Target: four helix bundle protein.

Target sequence: MEKIMKIKSYKDLNIWKRSIVVVKDIYKITKNFPKEEIYGLTSQLRKSAVSIPSNIAEGFARFYNKEYRKFLFISLGSCAELSTQIIIALRLGYLESKEADRLLNKIDEISKMTMSLIKRLNILSND

Starting minibinder: SRRNNKKLTEAEQIQQNREIKQLLVVADMVLSNPDLTDEDLLEQARYLVREFESENVKEDVADFFLKEVSDPEIKERIRRLLD

Co-folded model of the target and the binder:
């Protein structure tokens, strides 16, 4: 069985793969939010969730490592934003605590992995 | 002393940056997968050194995998990839 990873793209990064799963989870849970939130919290949660993998992908596509770091930090910001929005949804009674905790743990893990990747990029880069 | 002091053209710098990002993808996979053996790590390092063009990044590959491998014989085989 071949275990060698052949180099392809940002789609092979675990932070990207995991963030796509979070996007799917956010779309699922927000289907049941009150309809008055369609242009409010529902829209904000979905936008923040999509921003995470979008910025990972965009940073990977840039030529310069300074730009890559910049977009990875934007993804971290989106993780914090999404986490805050999930806590707000929980406090408004739109989510049960078990579901909110599950989502928050996934986002926290993505944040930690993204920070670890930034640190490794700093070690490997001279810019 | 791991970085080559040779000046790089813009094209060479772009290639080096691409290869650094590729190494980051592989490092992420390796660190996420506790089932990889030292033999698996050697084969991954061999593939990357053969695939990459940038000498600085080939050295970075060796440095990363030398930290992850415990078998001294396999460490020596990783060092020899740069020969």
């Amino acid at each position: 069985m071949e275990k060698i990873m052949k180099i392809k793209s940002y789609k092979d990064l675990n932070i990207w793969k995991r963030s796509i799963v979070v996007v799917k989870d956010i779309y699922k849970i927000t289907k049941n939010f009150p309809k008055e939130e369609i242009y409010g919290l529902t829209s904000q949660l979905r936008k923040s969730a999509v921003s995470i993998p979008s910025n990972i992908a965009e940073g990977f596509a840039r030529f310069y490592n300074k730009e890559y770091r910049k977009f990875l930090f934007i993804s971290l910001g989106s993780c914090a934003e999404l986490s805050t929005q999930i806590i707000i949804a929980l406090r408004l009674g739109y989510l049960e605590s078990k579901e909110a905790d599950r989502l928050l743990n996934k986002i926290d893990e993505i944040s930690k992995m993204t920070m670890s990747l930034i640190k490794r990029l700093n070690i490997l880069s001279n810019d | 002393s791991r970085r080559n002091n040779k000046k790089l053209t813009e094209a060479e710098q772009i290639q080096q940056n691409r290869e650094i990002k590729q190494l980051l993808v592989v490092a992420d996979m390796v660190l996420s997968n506790p089932d990889l053996t030292d033999e698996d790590l050697l084969e991954q390092a061999r593939y990357l050194v053969r695939e990459f063009e940038s000498e600085n990044v080939k050295e970075d590959v060796a440095d990363f995998f030398l930290k992850e491998v415990s078998d001294p014989e396999i460490k020596e085989r990783i060092r020899r990839l740069l020969d």

Every structure here, and every gain, loss or tie, is computed rather than measured.

## Mutant 1

Problem: The binder receives phenylalanine in place of Leu31, asparagine in place of Gln44 and tryptophan in place of Phe52. Leu31 grazes target Arg120, Gln44 lies against Ile4 and Met5, and Phe52 has no lasting contact. What happens?

Solution: The mutant is inferior by the score. Asn44 hydrogen-bonds to the target's Lys3 and Met5 backbones but loses its packing, a possible cost of shortening the side chain.

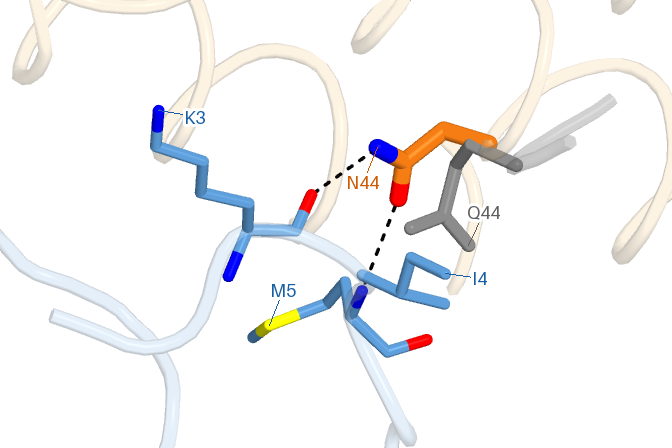
Asparagine (orange) in place of Gln44 (gray), with target Lys3, Ile4 and Met5 (blue). Each close-up shows one of several predicted models, with close polar atoms joined by dashes; a bond that most other predictions lack is treated as absent in the text.

## Mutant 2

Problem: Binder Lys21 rests on target Phe60 and Tyr68 and hydrogen-bonds to the Phe60 and Arg62 backbones. What does glycine in its place do?

Solution: Predicted binding weakens sharply, and the binder cannot be placed reliably. Glycine removes both the hydrocarbon stem and the bonding tip, and may loosen the helix.

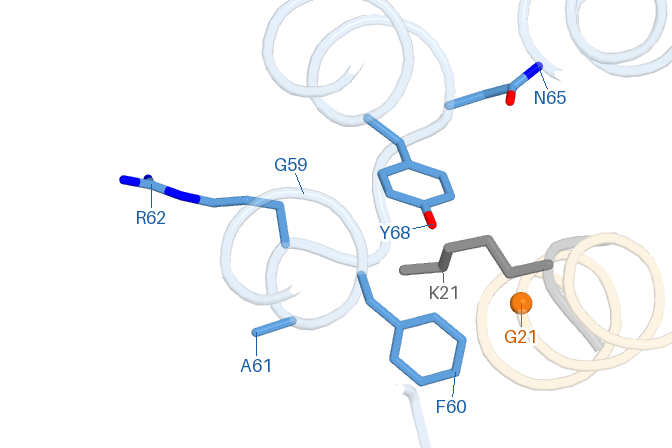
Glycine in place of Lys21, with target Phe60, Arg62 and Tyr68.

## Mutant 3

Problem: Binder Met29, in the first helix, touches target Met5. How does phenylalanine in its place fare?

Solution: It is superior by the score and is kept. The ring may fit Met5 more snugly, and neighboring binder Asp28 gains contact with target Leu13.

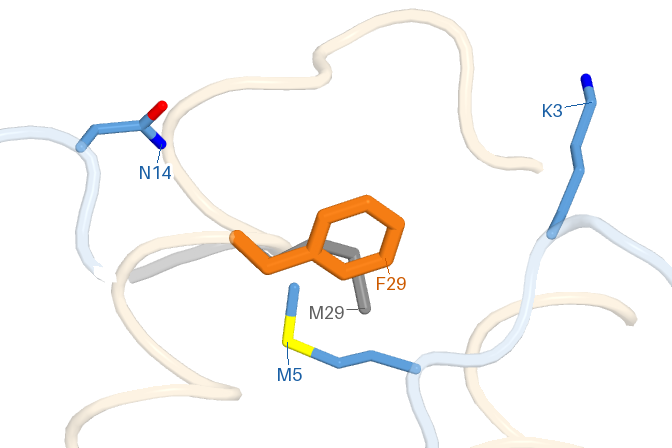
Phenylalanine in place of Met29, with target Met5.

## Mutant 4

Problem: Consider arginine in place of Gln13, glutamate in place of Ala27 and glutamate in place of Gln44. Gln13 has no stable partner, Ala27 brushes target Arg120, and Gln44 meets Ile4 and Met5. What follows?

Solution: Predicted binding strengthens greatly, and all three changes carry forward. Glu27 and Glu44 form salt bridges with target Arg120 and Lys8 respectively, while Arg13 stays unengaged. Charge pairing probably helps.

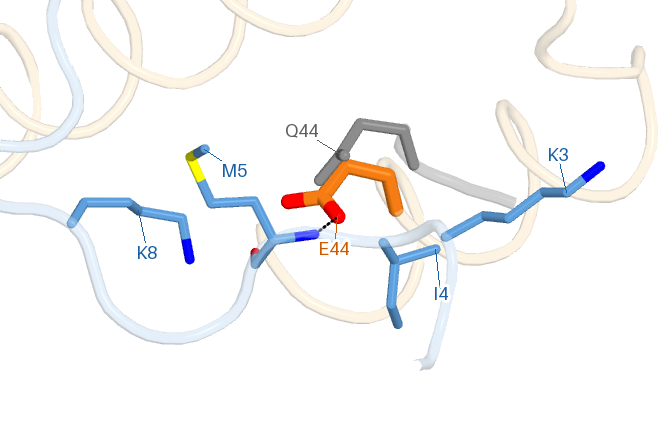
Glutamate in place of Gln44, with target Ile4, Met5 and Lys8.

## Mutant 5

Problem: Binder Phe29 touches target Met5, and Glu44 pairs with target Lys8. What about methionine in place of Phe29 and glutamine in place of Glu44?

Solution: The score is about level, so Phe29 and Glu44 stay. Both restored residues still meet Met5, but the Lys8 bridge disappears. That bridge seems dispensable, pointing to Glu27 as the likelier source of the previous gain.

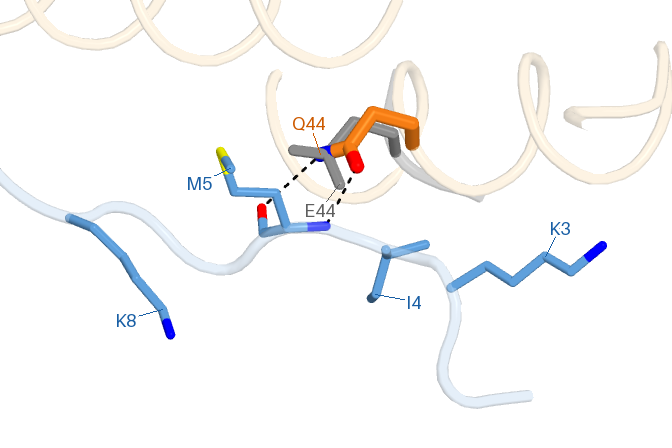
Glutamine in place of Glu44, with target Ile4, Met5 and Lys8.

## Mutant 6

Problem: Take valine in place of Ile20, histidine in place of Lys21 and asparagine in place of Ser32. On the target, these respectively contact Leu124, the Phe60 region and Asn14. Which way does the score go?

Solution: The mutant is inferior. Val20 retains Leu124, His21 trades the Arg62 bond for one to target Asn65, and Asn32 loses the Asn14 bond. Binder Asp40 also releases target Lys3. Any of these losses could contribute.

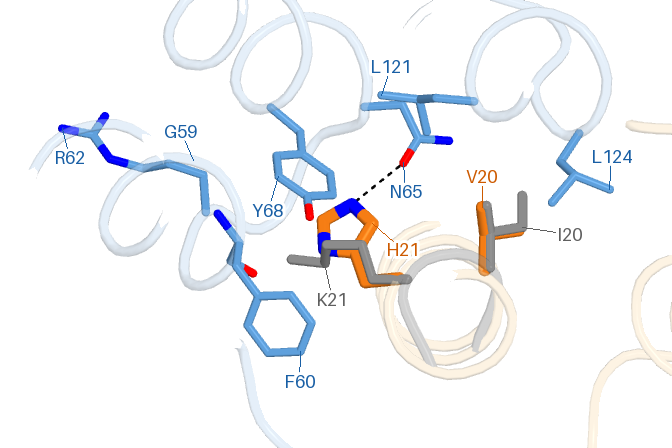
Histidine in place of Lys21 and valine in place of Ile20, with target Phe60, Asn65 and Leu124.

## Mutant 7

Problem: Binder Lys6 sits in a loop without steady contact, while Glu44 bridges to target Lys8. What do arginine in place of Lys6 and glutamine in place of Glu44 do?

Solution: Predicted binding is essentially unchanged, and neither is kept. Arg6 finds no partner, and Gln44 retains target Ile4 and the Met5 backbone bond. Again the bridge appears optional.

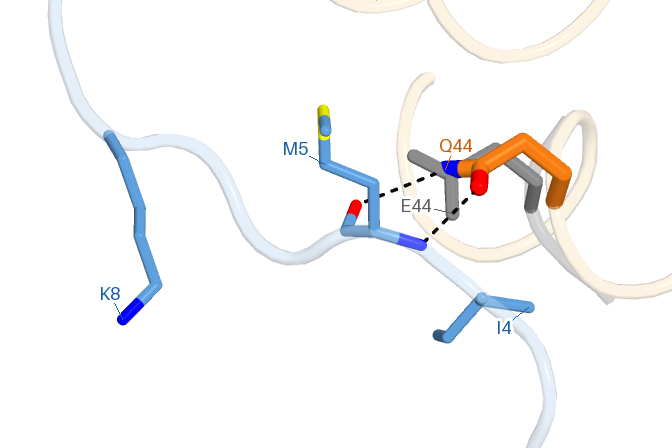
Glutamine in place of Glu44, beside target Ile4, Met5 and Lys8.

## Mutant 8

Problem: Binder Lys21 both packs and hydrogen-bonds around target Phe60. How does leucine in its place compare?

Solution: It is far inferior by the score, with no dependable placement on the target. Leucine suits helices and offers hydrophobic bulk, so lysine's reach and polar tip probably matter.

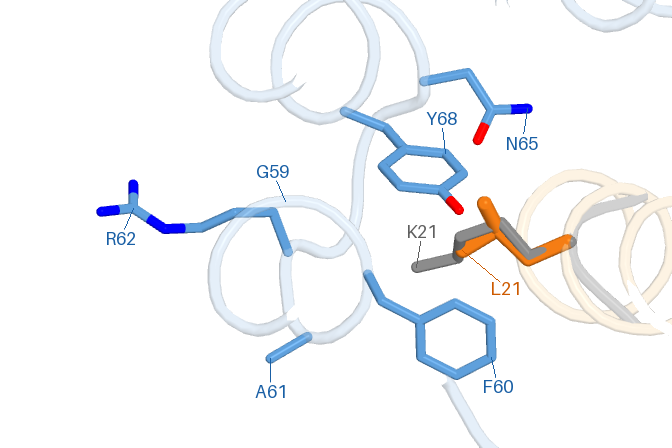
Leucine in place of Lys21, overlaid on the earlier pose, with target Phe60, Arg62 and Tyr68.

## Mutant 9

Problem: Binder Ile14 leans on target Phe63 and Tyr64, and binder Tyr47 touches target Lys6 and bonds to its backbone. What about lysine in place of Ile14 and phenylalanine in place of Tyr47?

Solution: The pair is predicted to weaken binding. Lys14 retains only Phe63, and Phe47, lacking a hydroxyl, touches Lys6 without bonding. Either loss may be responsible.

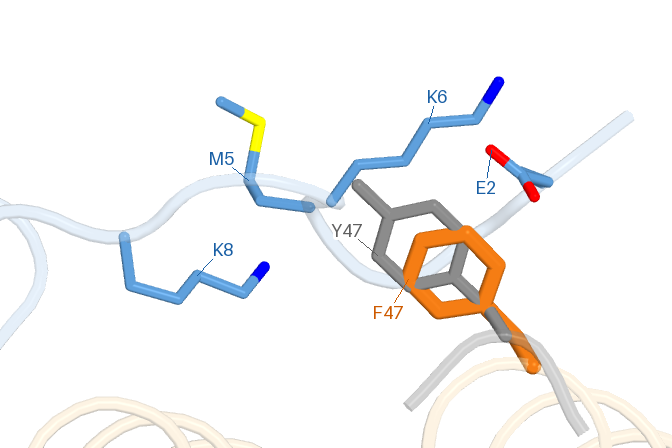
Phenylalanine in place of Tyr47, with target Lys6.

## Mutant 10

Problem: Next come serine in place of Ile14, phenylalanine in place of Leu23 and phenylalanine in place of Glu27. Ile14 meets target Phe63 and Tyr64, Leu23 meets Leu124, and Glu27 pairs with Arg120. What results?

Solution: Predicted binding weakens greatly. Phe23 retains Leu124 and Phe27 covers target Ser116, Leu117 and Arg120, but the salt bridge vanishes, Ser14 loses Tyr64 and the binder shifts. Added bulk apparently cannot compensate.

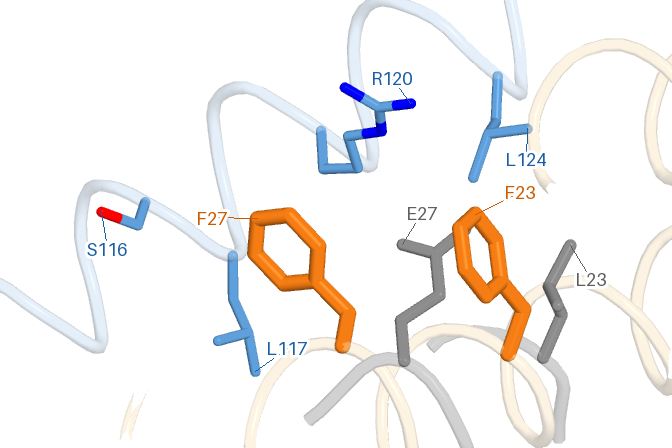
Phenylalanines in place of Glu27 and Leu23, with target Leu117, Arg120 and Leu124.

## Mutant 11

Problem: Binder Asn17 hydrogen-bonds to target Asn65 and the Phe63 backbone, and Gln22 to the target's Lys8 backbone. How do aspartate in place of Asn17 and leucine in place of Gln22 fare?

Solution: Superior by the score, this becomes the best design so far. Asp17 nestles against target Tyr64 and Asn65, with backbone hydrogen bonds to the latter, and binder Lys21 switches a bond from Phe60 to Asn65. Leu22 only skims the target. A better fit to this loop is plausible, though neither change is tested alone.

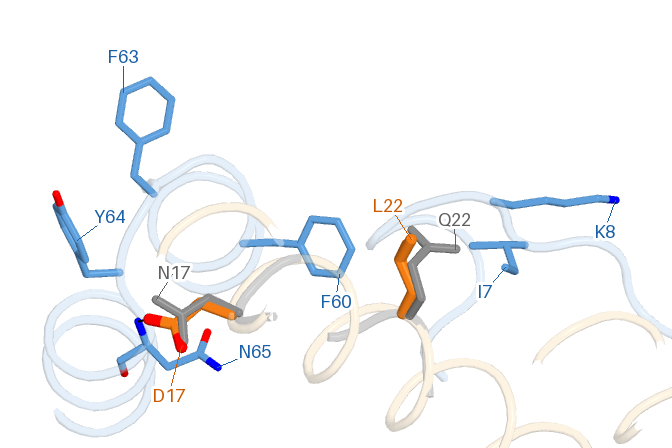
Aspartate in place of Asn17 and leucine in place of Gln22, with target Lys8, Tyr64 and Asn65.

## Mutant 12

Problem: Binder Leu24 sits among target Leu117, Arg120, Leu121 and Leu124, while Phe52 has no regular partner. What about asparagine in place of Leu24 and leucine in place of Phe52?

Solution: The mutant is far inferior by the score, and its position on the target is uncertain. A polar amide facing a leucine-rich patch is the likely cause.

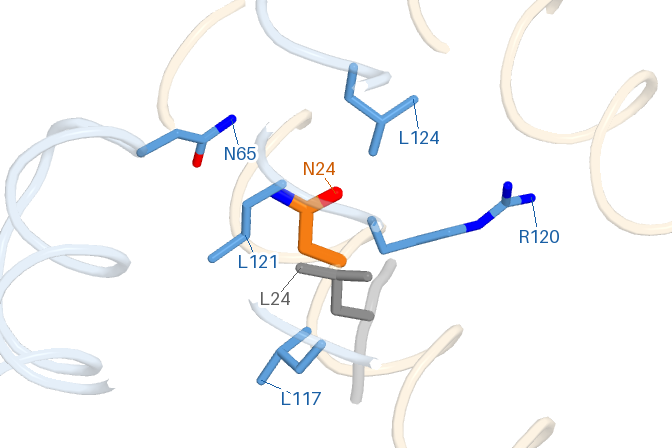
Asparagine in place of Leu24, with target Leu117, Leu121 and Leu124.

## Mutant 13

Problem: Binder Asp17 engages target Tyr64 and Asn65, and Asp40 now just grazes target Ile4. What do tryptophan in place of Asp17 and glutamine in place of Asp40 do?

Solution: They are predicted to weaken binding substantially. Trp17 spreads across the target loop to Leu121, and Gln40 brushes target Met1, but positions 17 and 21 lose their Asn65 bonds. Those bonds may be worth more than a broader footprint.

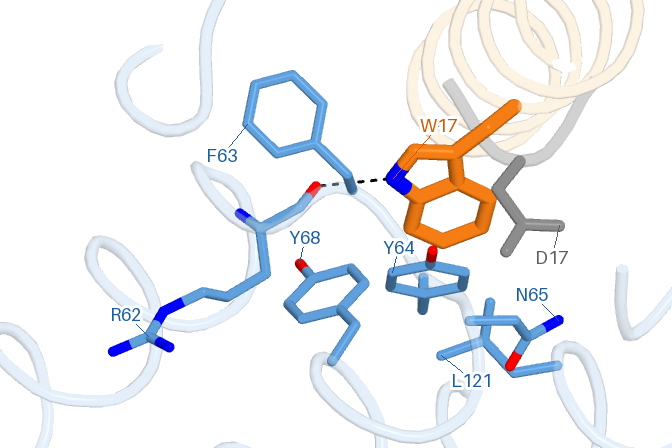
Tryptophan in place of Asp17, with target Phe63, Tyr64 and Asn65.

## Mutant 14

Problem: Binder Asp28 touches target Leu13 and hydrogen-bonds to Asn14's backbone and side chain. How does leucine in its place perform?

Solution: By the score, it is far inferior. Leu28 hardly reaches target Leu13 and Leu117, and binder Glu27 loses packing against Arg120. Leucine's side chain cannot hydrogen-bond, which probably removes an anchor.

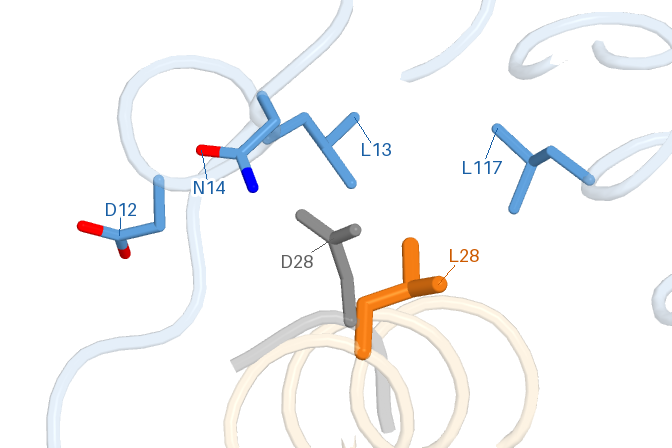
Leucine in place of Asp28, with target Leu13, Asn14 and Leu117.

## Mutant 15

Problem: What about glutamine in place of Asp28, at that same contact with target Leu13 and Asn14?

Solution: Predicted binding weakens, though less than with leucine. Gln28 preserves the packing and backbone bond but loses the bond to Asn14's side chain, suggesting that the shorter, charged aspartate fits better.

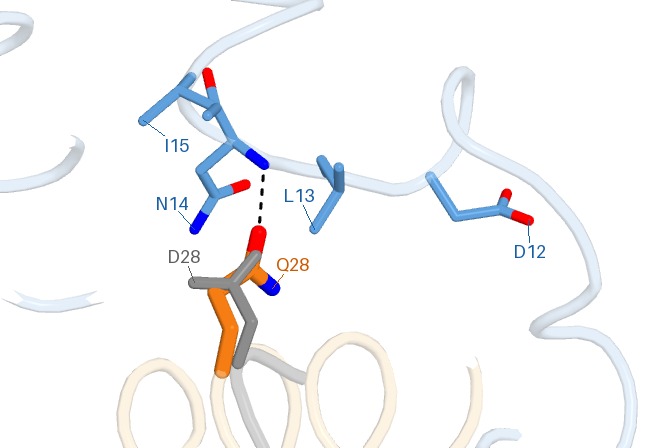
Glutamine in place of Asp28, with target Leu13 and Asn14.

## Mutant 16

Problem: Binder Phe64, in the third helix, lightly touches target Arg120. What does arginine in its place do?

Solution: The change is predicted to weaken binding greatly. Arg64 makes no lasting contact, and binder Glu27 and Phe29 lose packing against target Arg120 and Met5. Its direct contacts explain little; Phe64 may support the binder's fold.

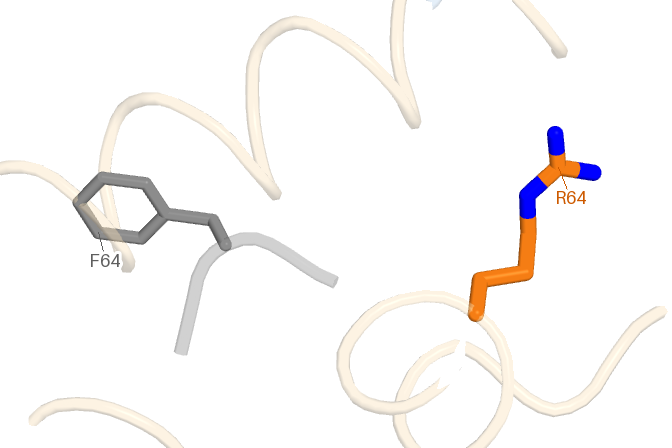
Arginine in place of Phe64, with the earlier binder overlaid on the new pose and no target residue near enough to draw.

## What the predictions favor

Mutant 11 is the best overall, far superior to the start by the score. It carries Arg13, Asp17, Leu22, Glu27, Phe29 and Glu44.

Final sequence: SRRNNKKLTEAERIQQDREIKLLLVVEDFVLSNPDLTDEDLLEEARYLVREFESENVKEDVADFFLKEVSDPEIKERIRRLLD

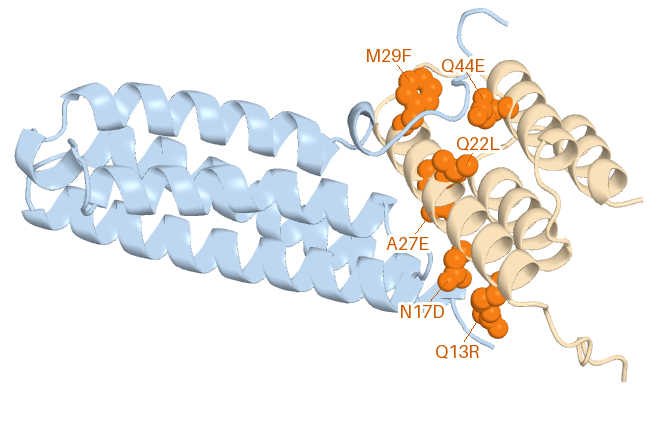
The final complex, with the target pale blue, the binder pale orange and changed side chains as orange spheres.

The predictions favor an interface carried by the binder's first helix. Hydrophobic Ile20, Leu23 and Leu24 cover the target's Leu124 patch, Ile14 meets Phe63 and Tyr64, and Phe29 meets Met5, where methionine can also serve. Charged binder residues supply specific pairings: short Asp17 with Asn65, long Lys21 with the Arg62 backbone and Asn65, Glu27 with Arg120, and short Asp28 with Asn14. On the second helix, position 44 accepts glutamate or glutamine.

They disfavor stripping the polar groups from binder positions 21 or 28, and replacing Phe64 with arginine. Mutants with several changes also suggest avoiding a polar residue at 24 and bulky aromatics at 17 or 27.